# Minibinder substitutions against a CULT domain-containing protein

The target is a CULT domain-containing protein from Percomorphaceae fish, possibly one domain of a longer chain. Its binding site consists mostly of strands and loops rich in aromatic residues and histidines, with a few charged side chains.

Target sequence: LLLCRACGHELAVGTDIHFVPSRLALSSRNDTQVGGRRVNVQLFENPHGHQFEVITFRKADVTQHWPADKHFSWFPGFSWTVATCPRCKTHLWAFQPSNWPDTITKTKFEASEHTFLALITHRLLREDFASSLLMTPKSFTS

Starting binder, 64 residues with two helices: GEREEAMELLKSARRLMKMLMKFMREMEENDGEDDEDERELVTFMMDMITSMLERAMEILEELQ

Modelled complex:
């Protein structure tokens, strides 16, 4: 179970993890474990040089803010929406195919096999950690 | 062509700016709590808006 680090909202479970490889990732590593399974963490950089490590999910309990935008997308062929934790506004992304209308319904997004979400690793707290290393960003980068 | 791409970037920046203004209004309604997570969202959106505007201006200047 993966919680929002800021407020404890239940964002996703480990079985919702869905690796979507991207050639635009600066690096990828699989040394992170969730529920005893190795997961792939991809590093991306926005146009201003800020870096984000993300895990991709089939689904997560988030609020999406349409319309989607195709510019500077980290996943070729996909447009991104701003998504947030529904309780505390922690930032995430949701992705849908670029050839779809830039505004769709939540039901259509959730029903599709082609959509996914990206969550920032340092914004997540694993429930099975008594004191999560994800809550200590400096020690997480080592 | 390139002129259309610049116009699309400007439209995207405008849409993100409207979304950012909505978020900032909602943050004020939450008693102006200065949350690191809310600041990160604002910073990301400002980065994207700025990058879209800068790229659009670059394209338009090269067309001159």
């Amino acid at each position: 179970l993966l919680l929002c680090r800021a407020c404890g909202h239940e964002l996703a479970v480990g079985t919702d993890i869905h690796f979507v490889p991207s050639r635009l990732a600066l690096s990828s590593r699989n040394d992170t474990q969730v529920g005893g399974r190795r997961v792939n963490v991809q590093l991306f950089e926005n146009p201003h040089g800020h870096q984000f490590e993300v895990i991709t999910f089939r689904k997560a309990d988030v609020t999406q803010h349409w319309p989607a935008d195709k510019h500077f997308s980290w996943f070729p062929g996909f447009s991104w929406t701003v998504a947030t934790c529904p309780r505390c506004k922690t930032h995430l992304w949701a992705f849908q195919p670029s050839n779809w209308p830039d505004t769709i319904t939540k039901t259509k997004f959730e029903a599709s096999e082609h959509t996914f979400l990206a969550l920032i690793t340092h914004r997540l707290l694993r429930e099975d950690f008594a004191s999560s290393l994800l809550m200590t960003p400096k020690s997480f980068t080592s | 062509g390139e002129r259309e791409e610049a116009m699309e970037l400007l439209k995207s920046a405008r849409r993100l700016m409207k979304m950012l203004m909505k978020f900032m209004r909602e943050m004020e309604e939450n008693d102006g709590e200065d949350d690191e997570d809310e600041r990160e969202l604002v910073t990301f959106m400002m980065d994207m808006i700025t990058s879209m505007l800068e790229r659009a201006m670059e394209i338009l200047e090269e067309l001159q």

All structures and binding effects here come from computation, with nothing measured in the lab. Each mutant is built on and compared with the baseline, the best design so far. Substitutions are always in the binder, and target residues are identified as such.

## Serine 12 to threonine, phenylalanine 44 to leucine, aspartate 47 to arginine

Ser12 hydrogen-bonds to target Asp69 and His71, Phe44 rests against target Trp80, His91 and Trp93, and Asp47 hydrogen-bonds to target Asn46, His48 and His50. Predicted affinity falls sharply. No reliable bound structure emerges, so the loss cannot be traced to one substitution.

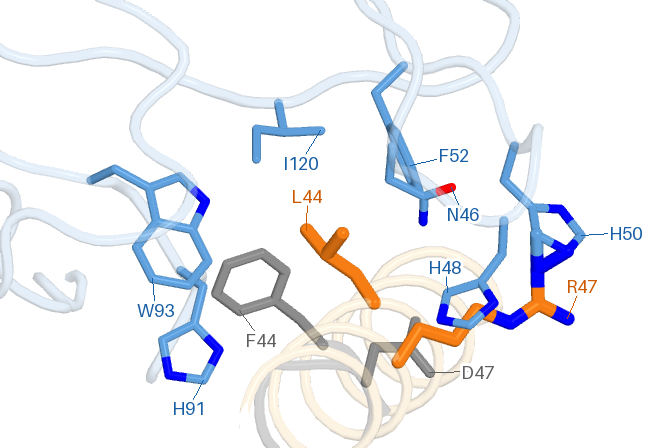
Phenylalanine 44 to leucine and aspartate 47 to arginine near target Asn46, His48, His91 and Trp93, with old side chains gray, new ones orange and target residues blue. Each close-up shows one of several predicted models, with close polar atoms joined by dashes; the description keeps to bonds found in a majority of the models.

## Aspartate 37 to valine

Asp37, in the second helix, hydrogen-bonds to target Thr90 and forms a salt bridge with target Arg123. The substitution is predicted to boost binding and enters the baseline. Val37 lies against target Lys89 and Thr90, while binder Glu26 and Glu36 gain salt bridges to target Lys89 and Arg123, respectively. A nonpolar group probably suits this spot when nearby acids can pair with the charges.

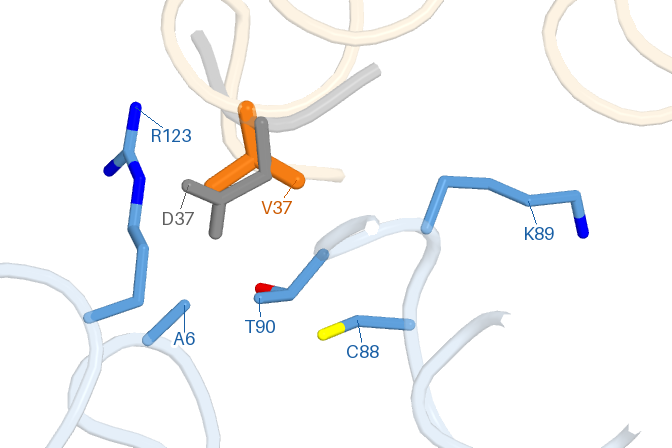
Aspartate 37 to valine beside target Lys89, Thr90 and Arg123.

## Glutamate 8 to proline, glutamate 40 to tyrosine

Glu8 grazes target His71, while Glu40 hydrogen-bonds to target His122 and pairs with target Arg123. This mutant is a poorer predicted binder. Tyr40 finds no lasting partner, and the binder's Glu26 salt bridge disappears. Both the lost charge and proline's tendency to disrupt helices may contribute.

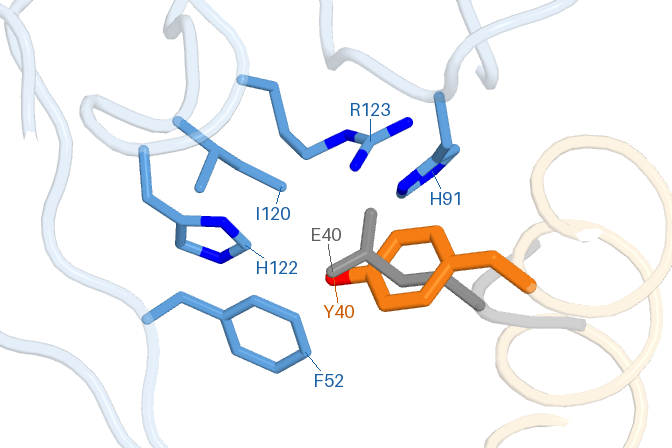
Glutamate 40 to tyrosine near target His122 and Arg123.

## Leucine 9 to methionine, glutamate 26 to lysine, glutamate 54 to lysine

Leu9 contacts target His71, Glu26 pairs with target Lys89, and Glu54 brushes target His48. The predicted effect is negative. Met9 keeps its contact, but neither new lysine engages the target. Lys26 plausibly hurts by replacing a salt bridge with like charges.

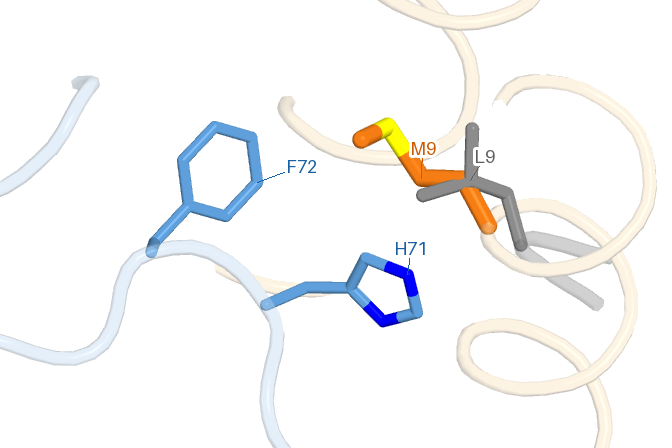
Leucine 9 to methionine beside target His71 and Phe72.

## Methionine 19 to alanine, leucine 41 to isoleucine

Met19 sits against target His65 and Val82, and Leu41 against target Lys89 and His91. The mutant is expected to be a weaker binder. Both new residues touch target Trp66, and binder Ala19 and Phe23 leave target His65 and Val82 uncovered. Alanine may be too small to fill that patch.

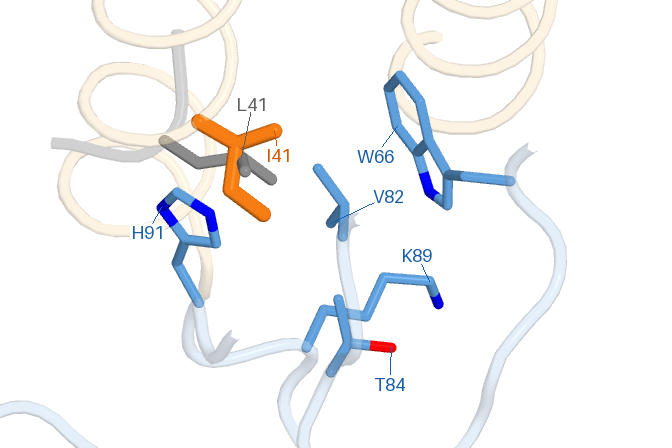
Leucine 41 to isoleucine near target Trp66, Lys89 and His91.

## Leucine 9 to tyrosine, phenylalanine 44 to tryptophan

Leu9 touches target His71, and Phe44 now sits among target Phe52, Trp80, His91 and Trp93. Predicted affinity rises, and both substitutions carry forward. Keeping those partners, Tyr9 adds target Phe72 and Trp44 adds target Val82. The larger rings likely bury more surface, though their shares are not separated here.

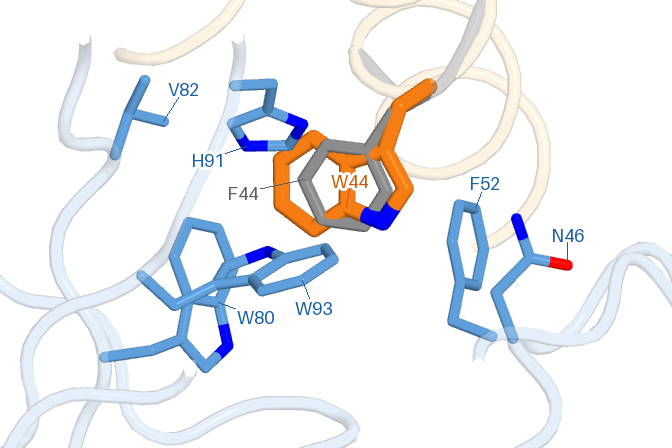
Phenylalanine 44 to tryptophan among target Phe52, Trp80, Val82, His91 and Trp93.

## Serine 12 to aspartate, lysine 22 to glutamate, leucine 41 to histidine

Ser12 bonds to target Asp69 and His71, Lys22 skims target His65, and Leu41 contacts target Lys89 and His91. Together the substitutions are predicted to diminish binding greatly. The complex is too uncertain to read, but repulsion between binder Asp12 and target Asp69, or burial of polar His41, could contribute.

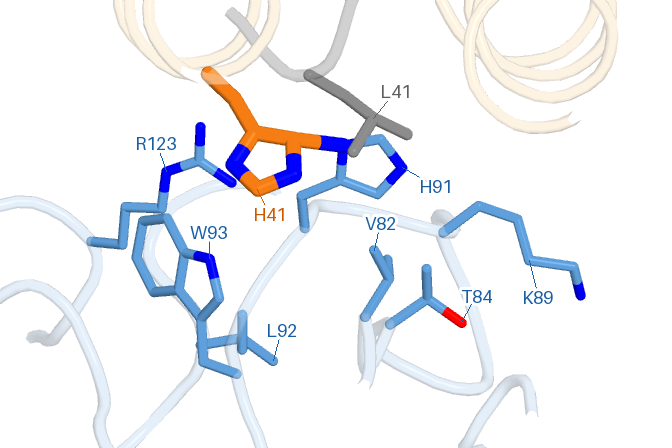
Leucine 41 to histidine near target Val82, Lys89 and His91.

## Glutamate 38 to tryptophan, glutamate 40 to glutamine

Glu38 lightly touches target Lys89, and Glu40 holds target His122 and Arg123. Predicted affinity is about unchanged, and the baseline stays. Trp38 leans on target Lys89 and Gln40 hydrogen-bonds to target Arg123, perhaps offsetting the salt bridges lost at binder positions 26 and 40.

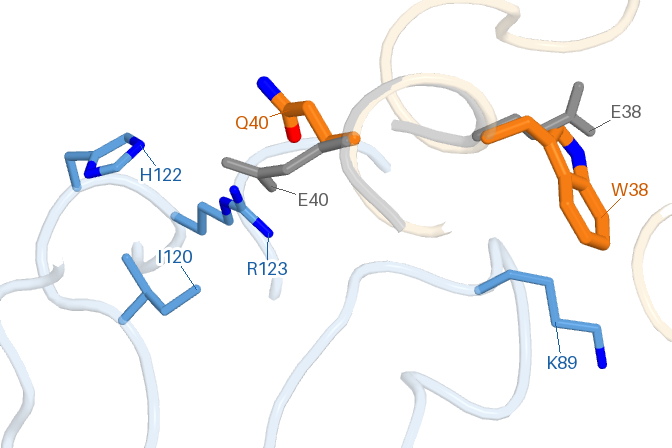
Glutamate 38 to tryptophan and glutamate 40 to glutamine near target Lys89, His122 and Arg123.

## Tyrosine 9 to valine

Tyr9, in the first helix, spans target His71 and Phe72. The predicted effect is negative. Val9 reaches only the histidine, suggesting that the ring's extra reach matters.

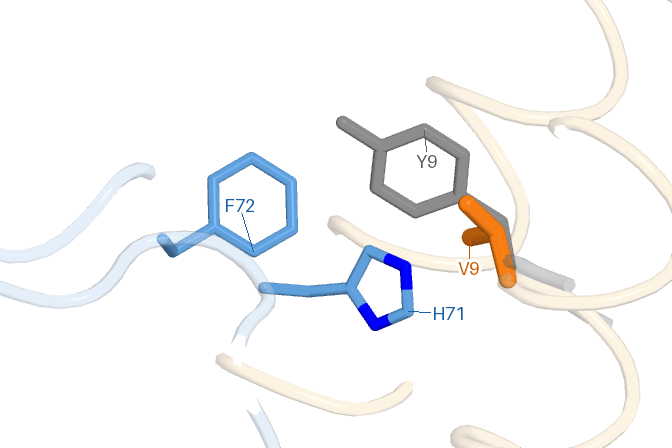
Tyrosine 9 to valine beside target His71 and Phe72.

## Glutamate 36 to arginine, glutamate 40 to glutamine

Glu36 just reaches target Arg123, with which Glu40 forms a salt bridge. This is a poorer predicted binder. Gln40 again hydrogen-bonds to that arginine, while Arg36 has no stable partner. Trading two nearby acids for a neutral and a positive residue probably suits target Arg123 badly.

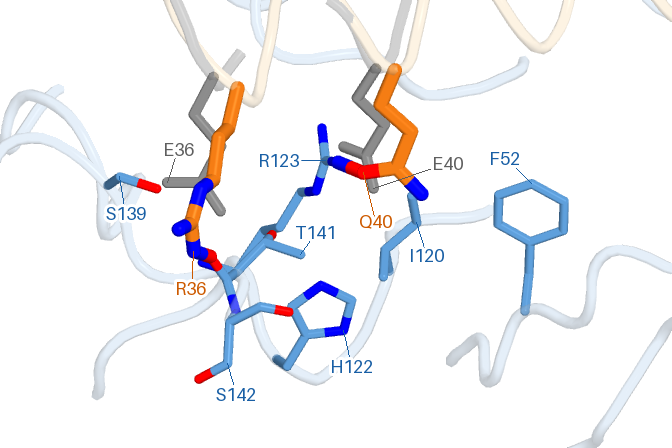
Glutamate 36 to arginine and glutamate 40 to glutamine near target His122 and Arg123.

## Glutamate 8 to serine, methionine 19 to leucine, arginine 55 to glutamate

Glu8 grazes target His71, Met19 covers target His65 and Val82, and Arg55 has no regular target contact. The mutant is expected to be a stronger binder and becomes the baseline. Ser8 hydrogen-bonds to target His71, Leu19 keeps methionine's partners, and Glu55 stays unengaged. The new bond may help, but no substitution is tested alone.

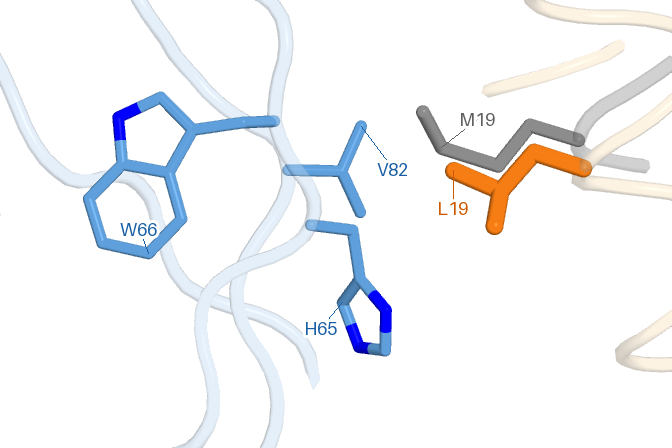
Methionine 19 to leucine near target His65, Trp66 and Val82.

## Lysine 11 to arginine, phenylalanine 23 to leucine, glutamate 38 to glutamine

Phe23 covers target His65, Val82 and Lys89, while Lys11 and Glu38 make no steady contact. Predicted affinity falls. Leu23 retains only the lysine, and Arg11 and Gln38 remain unengaged. Leucine probably covers less of this patch than the ring does.

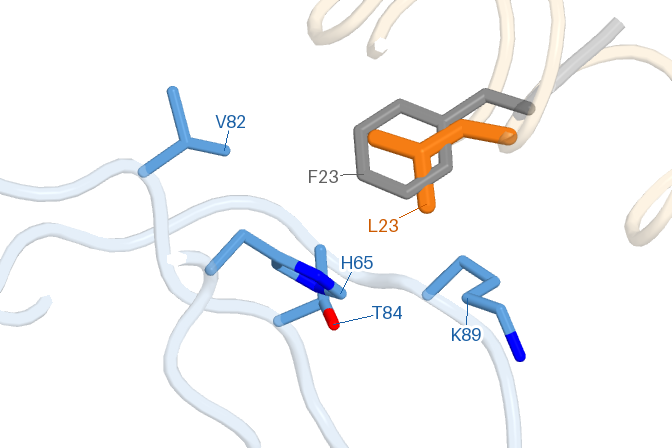
Phenylalanine 23 to leucine near target His65, Val82 and Lys89.

## Phenylalanine 23 to leucine, glutamate 38 to glutamine, glutamate 40 to aspartate

Phe23 spans the same patch, Glu38 is free, and Glu40 contacts target Phe52, His122 and Arg123. The combination is predicted to diminish binding. Leu23 only skims target His65 and Val82, and Asp40 keeps just its salt bridge. Both may be too small.

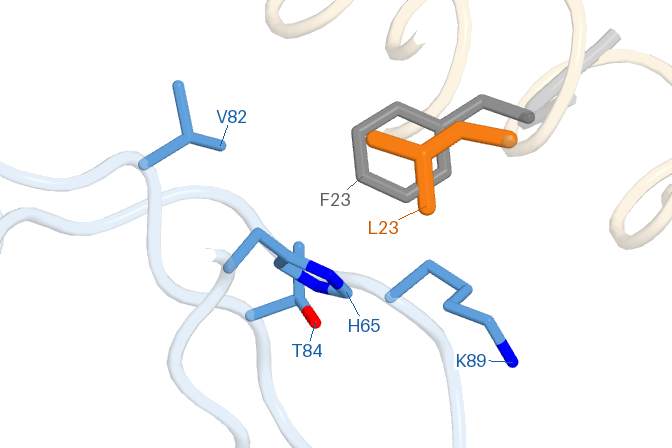
Phenylalanine 23 to leucine beside target His65, Val82, Thr84 and Lys89.

## Lysine 11 to arginine, glutamate 58 to arginine

Neither original residue contacts the target consistently. The predicted effect is neutral, leaving the baseline in place. Both arginines also stay clear of the interface, which likely explains the tolerance.

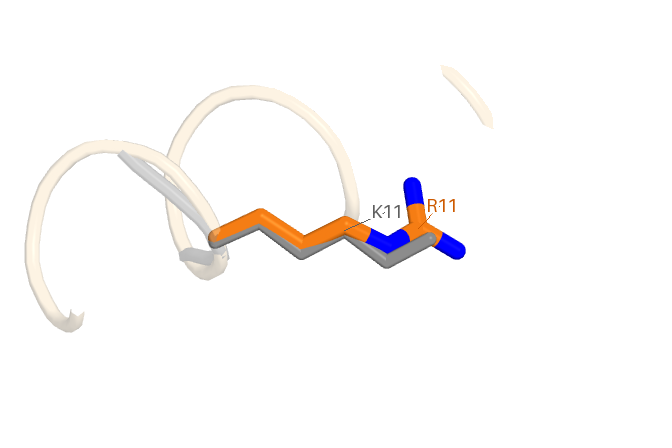
Lysine 11 to arginine, with no target residue close enough to draw.

## Glutamate 40 to aspartate

Glu40 lies against target Phe52, hydrogen-bonds to target His122 and pairs with target Arg123. The mutant is expected to be a weaker binder. Asp40 preserves the salt bridge but loses the other contacts. With charge unchanged, the missing methylene is the likely cause.

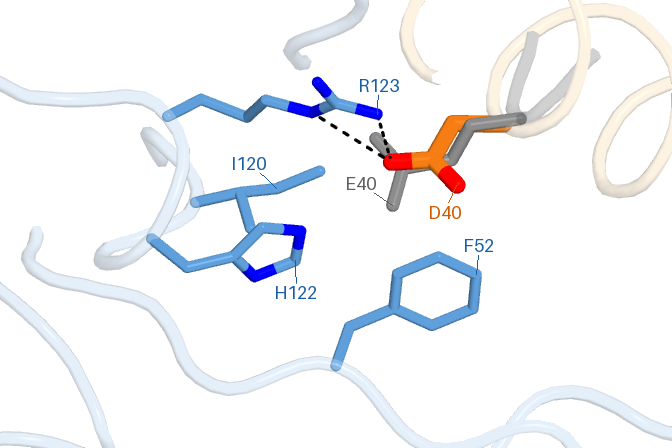
Glutamate 40 to aspartate near target Phe52, His122 and Arg123.

## Aspartate 34 to proline, glutamate 38 to glutamine, threonine 50 to alanine

Asp34, in the binder's loop, brushes target Ala6, Glu38 is free, and Thr50 rests on target His48. Predicted affinity falls. Pro34 has no steady contact, Gln38 grazes target Cys88 and Lys89, and Ala50 hardly reaches target His48. Binder Phe23, Glu26 and Met27 no longer lie against target Lys89, perhaps because proline reshapes the loop.

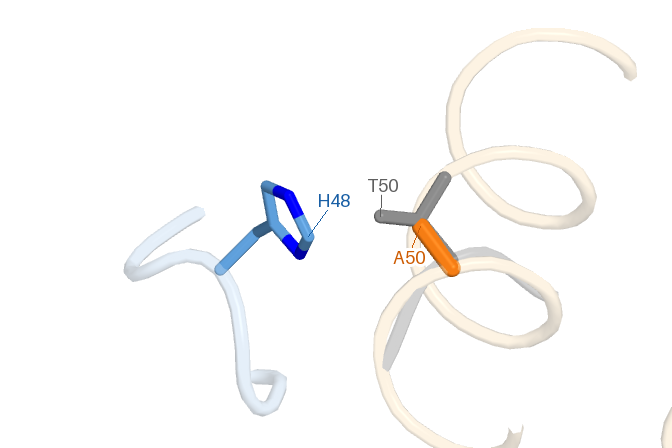
Threonine 50 to alanine beside target His48.

## The best design

The best design carries Ser8, Tyr9, Leu19, Val37, Trp44 and Glu55. It is a far better predicted binder than the start, with a confidently modelled interface.

Final sequence: GEREEAMSYLKSARRLMKLLMKFMREMEENDGEDDEVERELVTWMMDMITSMLEEAMEILEELQ

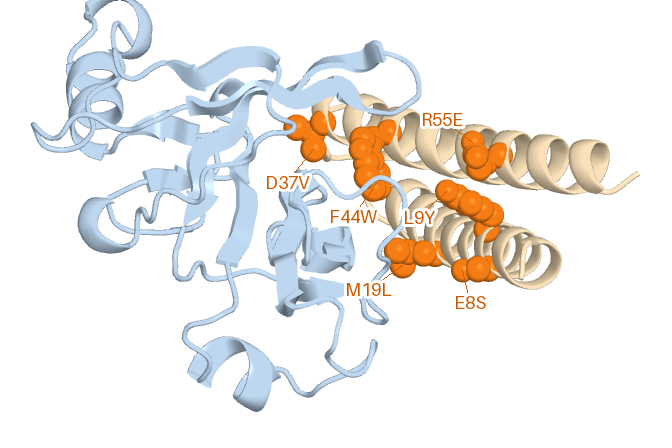
The final complex, with the target pale blue, the binder pale orange and side chains differing from the start as orange spheres.

## What this target wants

The predictions favor large aromatics at three binder positions: Trp44 among target Phe52, Trp80, Val82, His91 and Trp93, Tyr9 across target His71 and Phe72, and Phe23 over target His65, Val82 and Lys89. Nonpolar Leu19, Val37 and Leu41 pack alongside, with the untested Leu16, Met48 and Met52 against target Trp80.

Around this core, they favor small hydrogen-bonding serines at binder positions 8 and 12, Asp47 beside target Asn46, Glu26 facing target Lys89, and Glu36 and Glu40 facing target Arg123. Glu40's length appears to matter even when charge is kept.

They disfavor shrinking the packing residues and placing positive charges opposite target Lys89 or Arg123. Both mutants that alter binder Ser12 fare very poorly, though each carries other changes. Only positions 9, 37 and 40 are tested singly, so the other preferences are less certain.